# Minibinder recognition of a Flavobacteriales peptidase C39 domain-containing protein

The target was a peptidase C39 domain-containing protein from Flavobacteriales.

Target sequence: MKIAVLEGDIKLIDKIKKDFENYEIKTDDADIGNGADLWITIIGIVSFVFLQGKKINENLDAWLEIGKKVNKLFKNKNKPMFIDKEAAISLAVNKISKKTKISNIDLIQESELIDKTMITKDFNINFNPYNYYILVFKVNHDEHFIFCIKSNGQIRLVDYFEGTEWNFNLDWENHNKRNDYYN

Starting binder sequence: MVNMKKETLYELYSYILSDIKKSGPGANLTREESLDYVRQIEADFGASEEQKKLIEDLWLEVYDEIYLS

This is the structural model for those sequences.
Amino acid sequence: MKIAVLEGDIKLIDKIKKDFENYEIKTDDADIGNGADLWITIIGIVSFVFLQGKKINENLDAWLEIGKKVNKLFKNKNKPMFIDKEAAISLAVNKISKKTKISNIDLIQESELIDKTMITKDFNINFNPYNYYILVFKVNHDEHFIFCIKSNGQIRLVDYFEGTEWNFNLDWENHNKRNDYYN
Amino acid sequence: MVNMKKETLYELYSYILSDIKKSGPGANLTREESLDYVRQIEADFGASEEQKKLIEDLWLEVYDEIYLS
């Protein structure tokens, strides 16, 4: 997982490196935008759990540890940090763990919305302050959590519902009726 | 988002578009430019052509409510 920090915030960079000292850490510097004077440091935190993809349940304790550490970084409200999707997943897992005891967790849906106003492609990672991660979790086989997480660490629980059968329907009929009405 | 409720999609889209509008760069996002966001959902989801129409029509309805109000 990767965390981007504005270059020159040496105290924040050192704090991140210390908080994740038990992990392999890779750092890189990159220019944000078209030769602008704005530079970022990318802190890459290496873990086996990120190679497992959506298999959070098999590595739950590791995801909970990571999520707790990432959450602590965002408790410092004046820190300009940007996160990738794996860090966003860890924040969501941490948030779920505070609402219910997790016996089973599946990431059943994920999407990333990229704000094209920021040039981040040189990092082979599309993260900036306006990236949105949409994450749908099924927890304990009967709870559903839908998050929207902004790359700056803002987290919103968009929906929560219990049950197994009602929550997965699209209303095609109402959608088509609306379309006809407004066109 | 094969099994996502329309009401849930509406709330999600309202949150994202309201947040983009409040950003400095996103205040001037055009209706056509906004579709680039929702097409990323379609791509990541592997949406059918019917699902793409459903997703985009709802997104543009929410765009119009937020940007043209």
């Amino acid at each position: 997982m990767k965390i981007a920090v504005l270059e020159g915030d040496i105290k924040l960079i050192d704090k991140i490196k210390k908080d994740f000292e038990n992990y392999e850490i890779k750092t890189d510097d990159a220019d944000i935008g078209n030769g602008a004077d704005l530079w970022i440091t990318i802190i890459g935190i290496v873990s086996f759990v990120f190679l497992q993809g959506k298999k959070i349940n098999e590595n739950l304790d590791a995801w909970l540890e990571i999520g707790k550490k990432v959450n602590k970084l965002f408790k410092n409200k004046n820190k300009p940090m940007f996160i990738d999707k794996e860090a966003a997943i860890s924040l969501a897992v941490n948030k779920i763990s505070k609402k219910t005891k997790i016996s089973n967790i599946d990431l059943i849906q994920e999407s990333e919305l990229i704000d094209k106003t920021m040039i981040t492609k040189d990092f082979n990672i599309n993260f900036n302050p306006y990236n949105y991660y949409i994450l749908v979790f099924k927890v304990n086989h009967d709870e559903h959590f839908i998050f929207c997480i902004k790359s700056n660490g803002q987290i919103r629980l968009v929906d929560y519902f219990e049950g197994t059968e009602w929550n997965f329907n699209l209303d095609w009929e109402n959608h088509n009726k609306r379309n006809d009405y407004y066109n | 988002m094969v099994n996502m409720k329309k009401e849930t999609l509406y709330e999600l889209y309202s949150y994202i578009l309201s947040d983009i509008k409040k950003s400095g760069p996103g205040a001037n996002l055009t209706r056509e430019e906004s579709l680039d966001y929702v097409r990323q959902i379609e791509a990541d989801f592997g949406a059918s052509e019917e699902q793409k129409k459903l997703i985009e029509d709802l997104w543009l309805e929410v765009y119009d409510e937020i940007y043209l109000s």

All structures and effects on binding described here were computed, and none was measured.

## 1. I16E

Binder I16, in helix 1, lay against target Y132 and C148. Changing it to glutamate was predicted to weaken binding, so the starting design remained the current lead. E16 touched target L113 and Y132 but not C148, and binder Y15 also lost C148. The likely cost was that of placing a charge in a largely nonpolar patch.

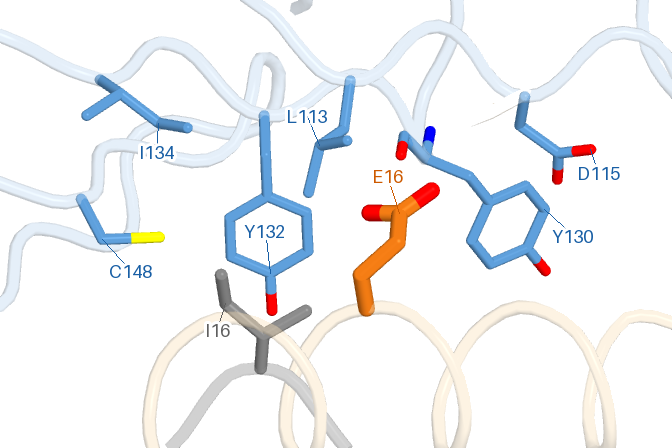
I16E, with the old side chain in gray, the new one in orange and target residues, including L113, Y132 and C148, in blue. Here and below, any dashes link polar atoms that lie close in one sampled model; the text follows the consensus of the predictions, so the two can differ.

## 2. L54Q

In helix 3, binder L54 rested on target W172. Glutamine here was predicted to leave binding about the same and was not kept. Q54 still met the tryptophan, suggesting that this contact did not require a wholly nonpolar partner.

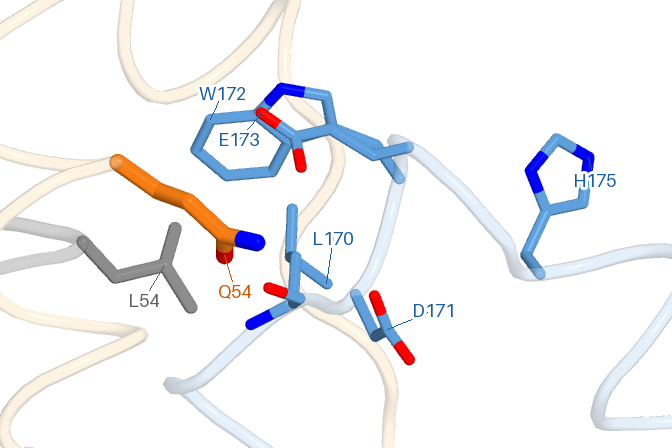
L54Q beside target L170, W172 and H175.

## 3. L12S + E61D

Binder L12, in helix 1, nestled among target I134, C148 and V158, while E61, in helix 3, had no steady partner. The pair of changes was predicted to destabilize the complex and was dropped. S12 only grazed target V158, binder I41 lost target I134, and D61 formed a salt bridge with target R178. Lost hydrophobic packing probably outweighed the new ion pair, although the changes were not tested separately.

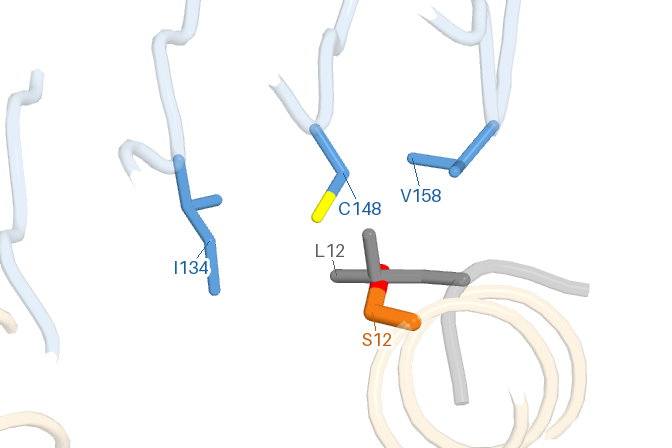
L12S among target I134, C148 and V158.

## 4. L12Y

The same binder leucine, in contact with target I134, C148 and V158, was changed to tyrosine. This candidate was predicted to weaken binding greatly, and the current lead stood. The binder could not be placed reliably, so its contacts could not be read. Plausibly, a site that suited leucine could not accommodate a bulky ring with a polar tip.

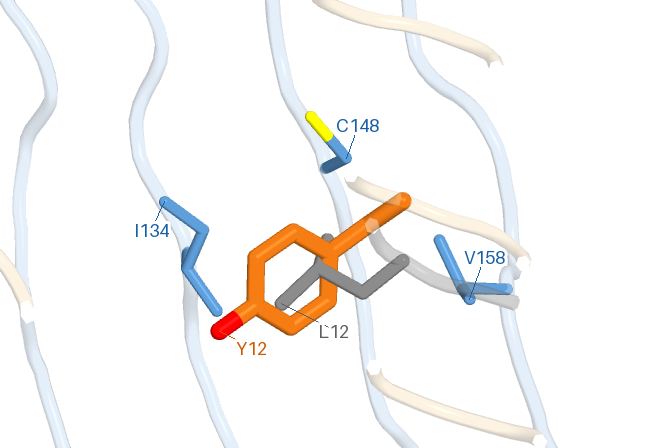
L12Y with target I134, C148 and V158.

## 5. N3K

Binder N3, in the N-terminal loop, brushed target N167 and N169. With lysine in its place, predicted binding was essentially unchanged, and the current lead kept asparagine. K3 made similarly faint contact with target N167 and L170, and its charge apparently found no useful partner.

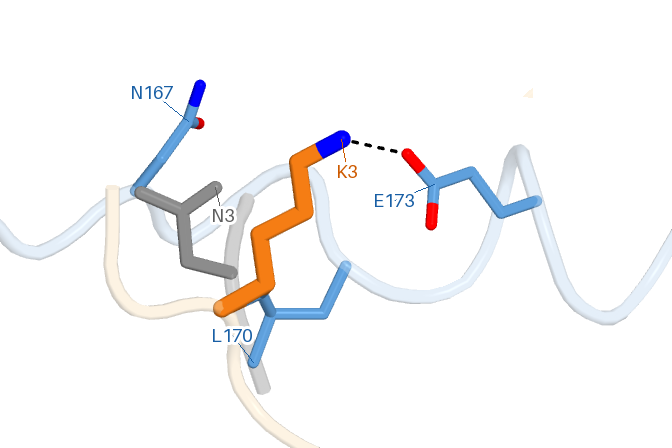
N3K near target N167, L170 and E173, with the old binder superimposed on the new pose.

## 6. E7D

Binder E7, in helix 1, made no lasting contact with the target. Shortening it to aspartate was predicted to strengthen binding, and this candidate became the current lead. D7 lay against target Y182 and hydrogen-bonded to it. Elsewhere, binder F45 gained target S111, while binder Q40 lost target L113. Since the charge was conserved, the benefit probably came from better placement of the carboxylate.

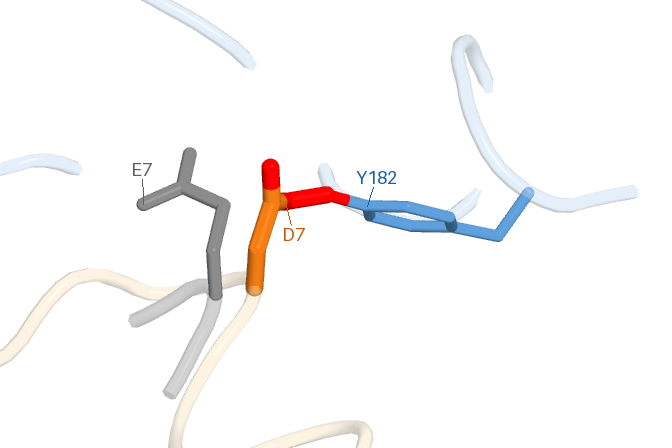
E7D beside target Y182.

## 7. K6N + V62P

Binder K6, in helix 1, leaned on target W172 and R178, whereas V62, in helix 3, had no regular target contact. Together the changes were predicted to destabilize the complex severely, and neither was kept. Neither new residue engaged the target steadily. Losing the lysine contacts may have mattered, and proline, which lacks a backbone amide hydrogen, may have disrupted helix 3. The two effects could not be separated.

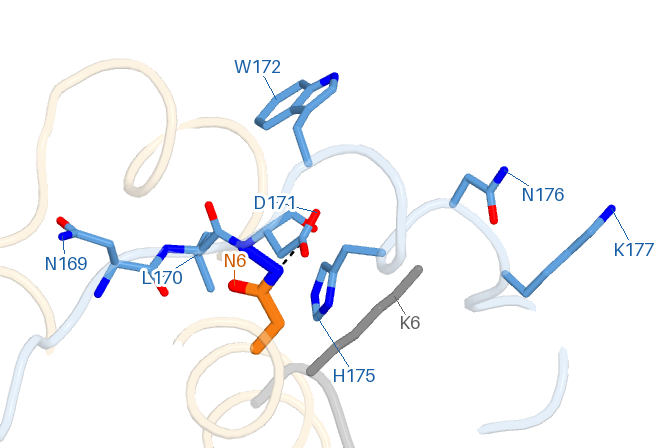
K6N near target L170, W172 and H175.

## 8. Q51N + I55M

In helix 3, binder Q51 sat against target F168, and binder I55 lightly touched target F168 and L170. The double change was predicted to stabilize the complex and joined E7D in the current lead. N51 and M55 only skimmed F168, which did not explain the gain. The benefit may have been indirect: binder N3 gained a hydrogen bond to target N167, binder M4 met target I146, and binder D36 formed a salt bridge with target K116. Neither change could be credited alone.

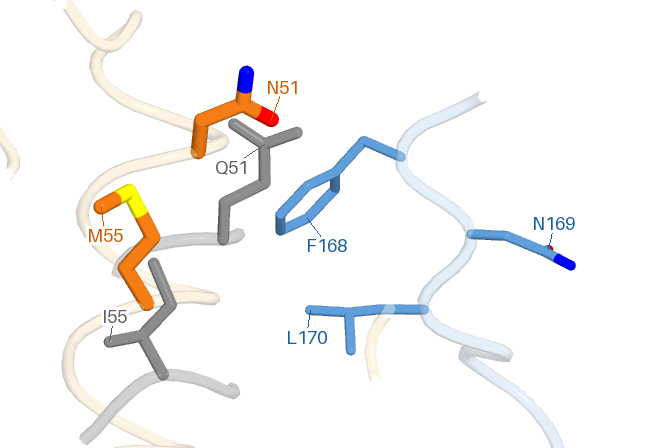
Q51N + I55M beside target F168, N169 and L170.

## 9. V2M + I16T

Binder V2, in the N-terminal loop, grazed target W166, and binder I16 rested on target C148. This combination was predicted to weaken binding and was set aside. M2 reached target L170 and D171, T16 touched target Y132 instead of C148, and binder N3 lost its hydrogen bond to target N167. As with I16E, a more polar residue at position 16 had given up C148, a plausible cause, though V2M may have contributed.

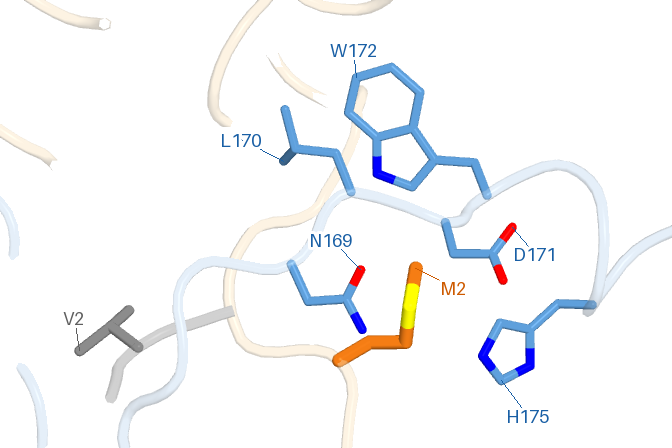
V2M near target L170, D171 and W172, with the old binder superimposed on the new pose.

## 10. E50D

Binder E50, in helix 3, had no consistent partner on the target. Aspartate was predicted to make little difference to binding and was not adopted. D50 was equally unengaged, as might be expected for a conservative change outside the interface. The hydrogen bond from binder N3 to target N167 disappeared without evident cost.

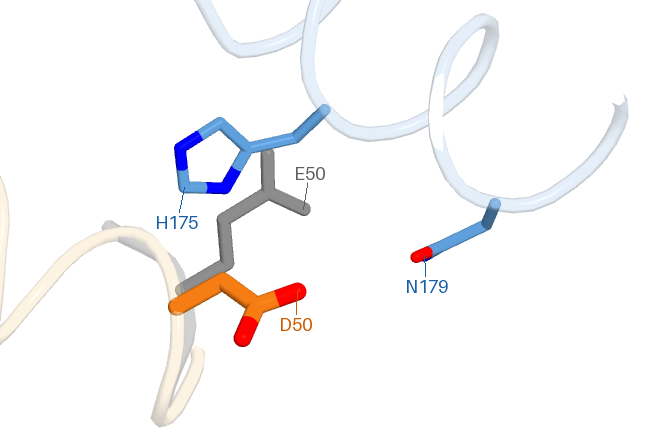
E50D with target H175 and N179, the old binder overlaid on the new pose.

## 11. F45K

The ring of binder F45, in helix 2, lay across target Q109 and E110. Lysine was predicted to destabilize the complex, so phenylalanine stayed. K45 still touched Q109 and hydrogen-bonded to the E110 backbone, but binder D44 lost its hydrogen bond to target S111 and binder D36 its salt bridge to target K116. The broad ring probably seated helix 2 on this strand better than a flexible, charged chain did.

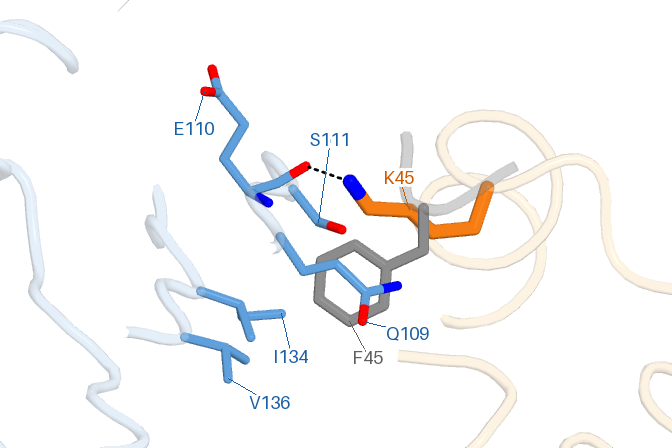
F45K against target Q109, E110 and S111.

## 12. S23T + Y37F

Binder S23, in helix 1, had no steady contact in the current lead. Binder Y37, in helix 2, touched target L113 and D115 and hydrogen-bonded to the latter. The changes were predicted neither to strengthen nor to weaken binding appreciably and were not retained. T23 remained unengaged, while F37 kept L113 and lost D115, suggesting that the tyrosine hydroxyl was dispensable.

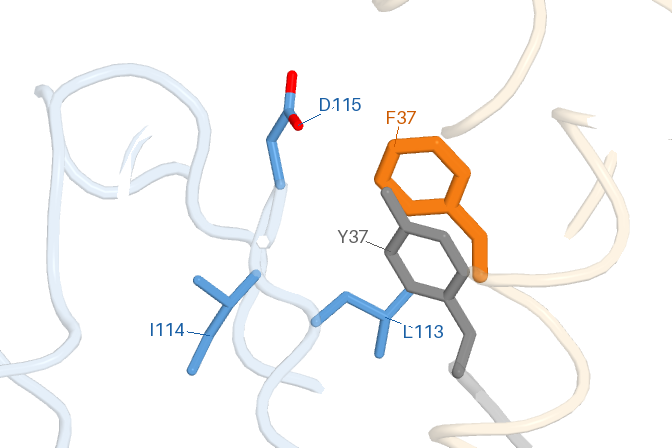
Y37F beside target L113, I114 and D115.

## 13. Y15I

Binder Y15, in helix 1, covered target C148 and R156. Isoleucine left the predicted stability of the complex much as it was, and tyrosine was retained. I15 kept only R156, while the backbone of binder M4 gained a hydrogen bond to target W172. Either the ring contributed little or the new bond offset its loss.

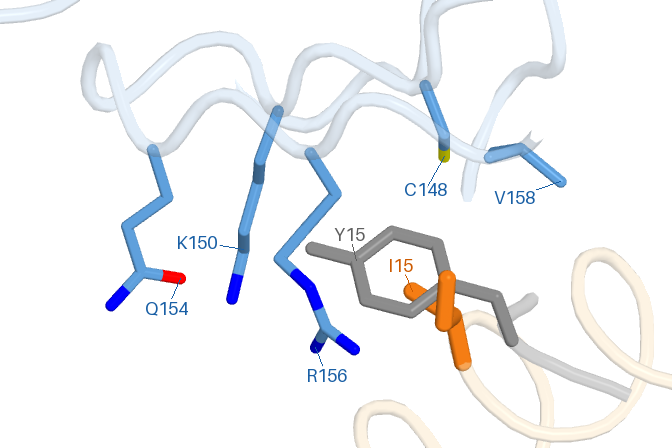
Y15I near target C148, R156 and V158.

## 14. L9I + E50L

Neither binder L9, in helix 1, nor E50, in helix 3, touched the target consistently. Changing both was predicted to have no clear effect on binding, and the current lead stood. The binder shifted, with I9 meeting target F168 and W172 and L50 meeting target N176. Binder K5 gained target E165, N167 and D171, but binder M4 lost target I146 and F168. The gains and losses appeared to cancel.

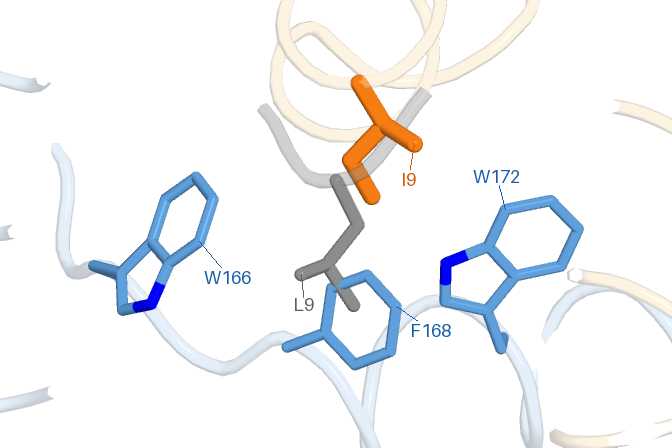
L9I among target W166, F168 and W172.

## 15. D44Y

Binder D44, in helix 2, sat against target S111 and hydrogen-bonded to it and to the backbone of target E112. Tyrosine was predicted to weaken binding and was not carried forward. Y44 lay on S111 and E112, and its backbone bonded to target Q109, but the original hydrogen bonds were gone. This stretch of strand seemed to suit a compact acceptor better than a large ring.

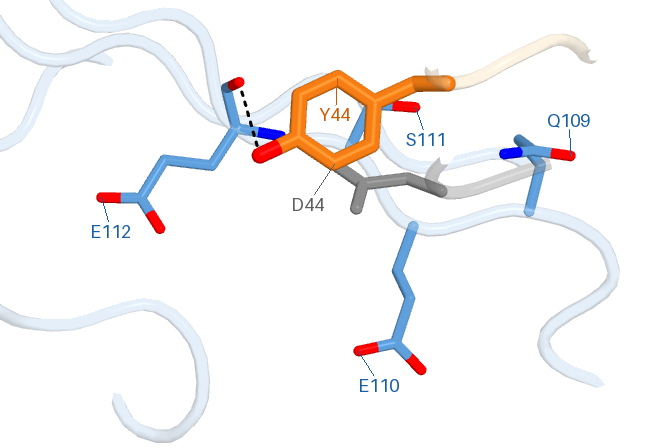
D44Y along target Q109, E110, S111 and E112.

## 16. L9I

Binder L9, which lacked a steady target partner, was changed to isoleucine on its own. Predicted binding stayed level, and leucine remained. I9 again reached target F168 and W172, but binder M4 lost target I146 and binder E11 lost target V158, apparently another even exchange. The absence of a shift in pose suggested that the earlier movement had involved E50L.

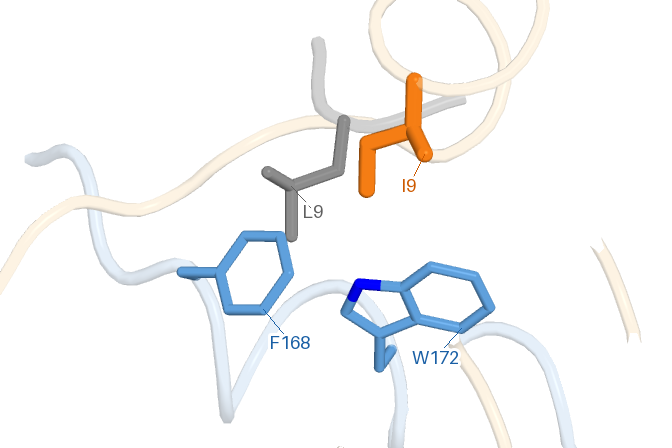
L9I beside target F168 and W172.

## 17. E11F

Binder E11, in helix 1, formed a salt bridge with target R156 and touched target V158. Phenylalanine was predicted to strengthen binding and entered the current lead. F11 lay against both residues, while binder N3 traded its hydrogen bond to target N167 for contact with target N169. An aromatic ring can cover a valine and lie along an arginine, which was probably worth more than a salt bridge competing with water.

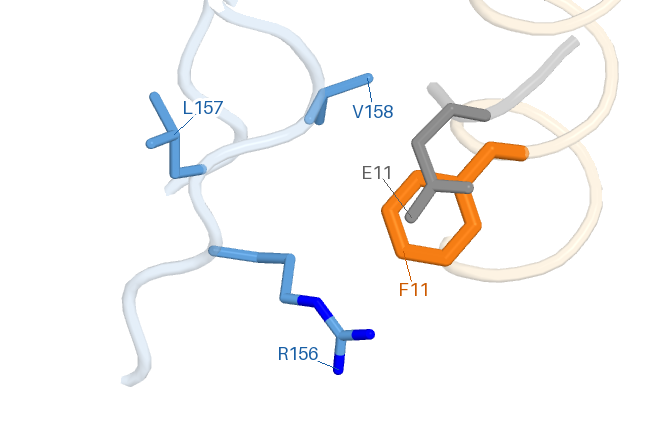
E11F against target R156, L157 and V158.

## The final design and what the target favored

The best design carried E7D + E11F + Q51N + I55M and had this sequence: MVNMKKDTLYFLYSYILSDIKKSGPGANLTREESLDYVRQIEADFGASEENKKLMEDLWLEVYDEIYLS

It was predicted to bind far more strongly than the starting design, and its interface was modelled with confidence.

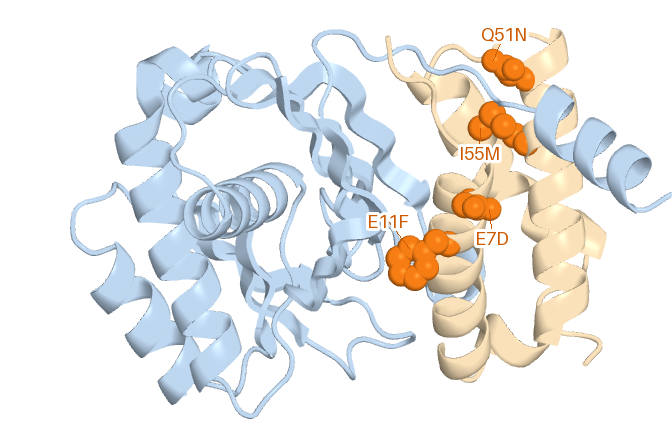
The whole final complex, with the target in pale blue, the binder in pale orange and side chains that differ from the start as orange spheres.

The predictions favored a nonpolar face on binder helix 1: leucine at 12 against target I134, C148 and V158, isoleucine at 16 against target C148, and phenylalanine at 11 over target R156 and V158. Aspartate was preferred to glutamate at binder position 7, although its contact with target Y182 did not persist in the final model. On helix 2, they favored a short hydrogen-bond acceptor at 44 and an aromatic ring at 45, both facing the target strand from Q109 to E112.

Binder N51 and M55 were favored as a pair and finally lay against the target loop bearing F168 and L170. The backbones of binder V2 and M4 hydrogen-bonded to the same loop. Binder K5, D19 and D36 formed salt bridges with target D159, K150 and K116, respectively, but their importance was untested. Binder positions 3, 9, 15, 23, 37, 50 and 54 tolerated the changes tried.

The predictions argued against tyrosine at binder position 12 or 44, glutamate at 16 and lysine at 45. Less certainly, because they came in pairs, they disfavored serine at 12, threonine at 16, the loss of K6 and proline within helix 3. Overall, they favored well-fitted nonpolar side chains on the target's hydrophobic strands, flanked by short, well-placed polar groups.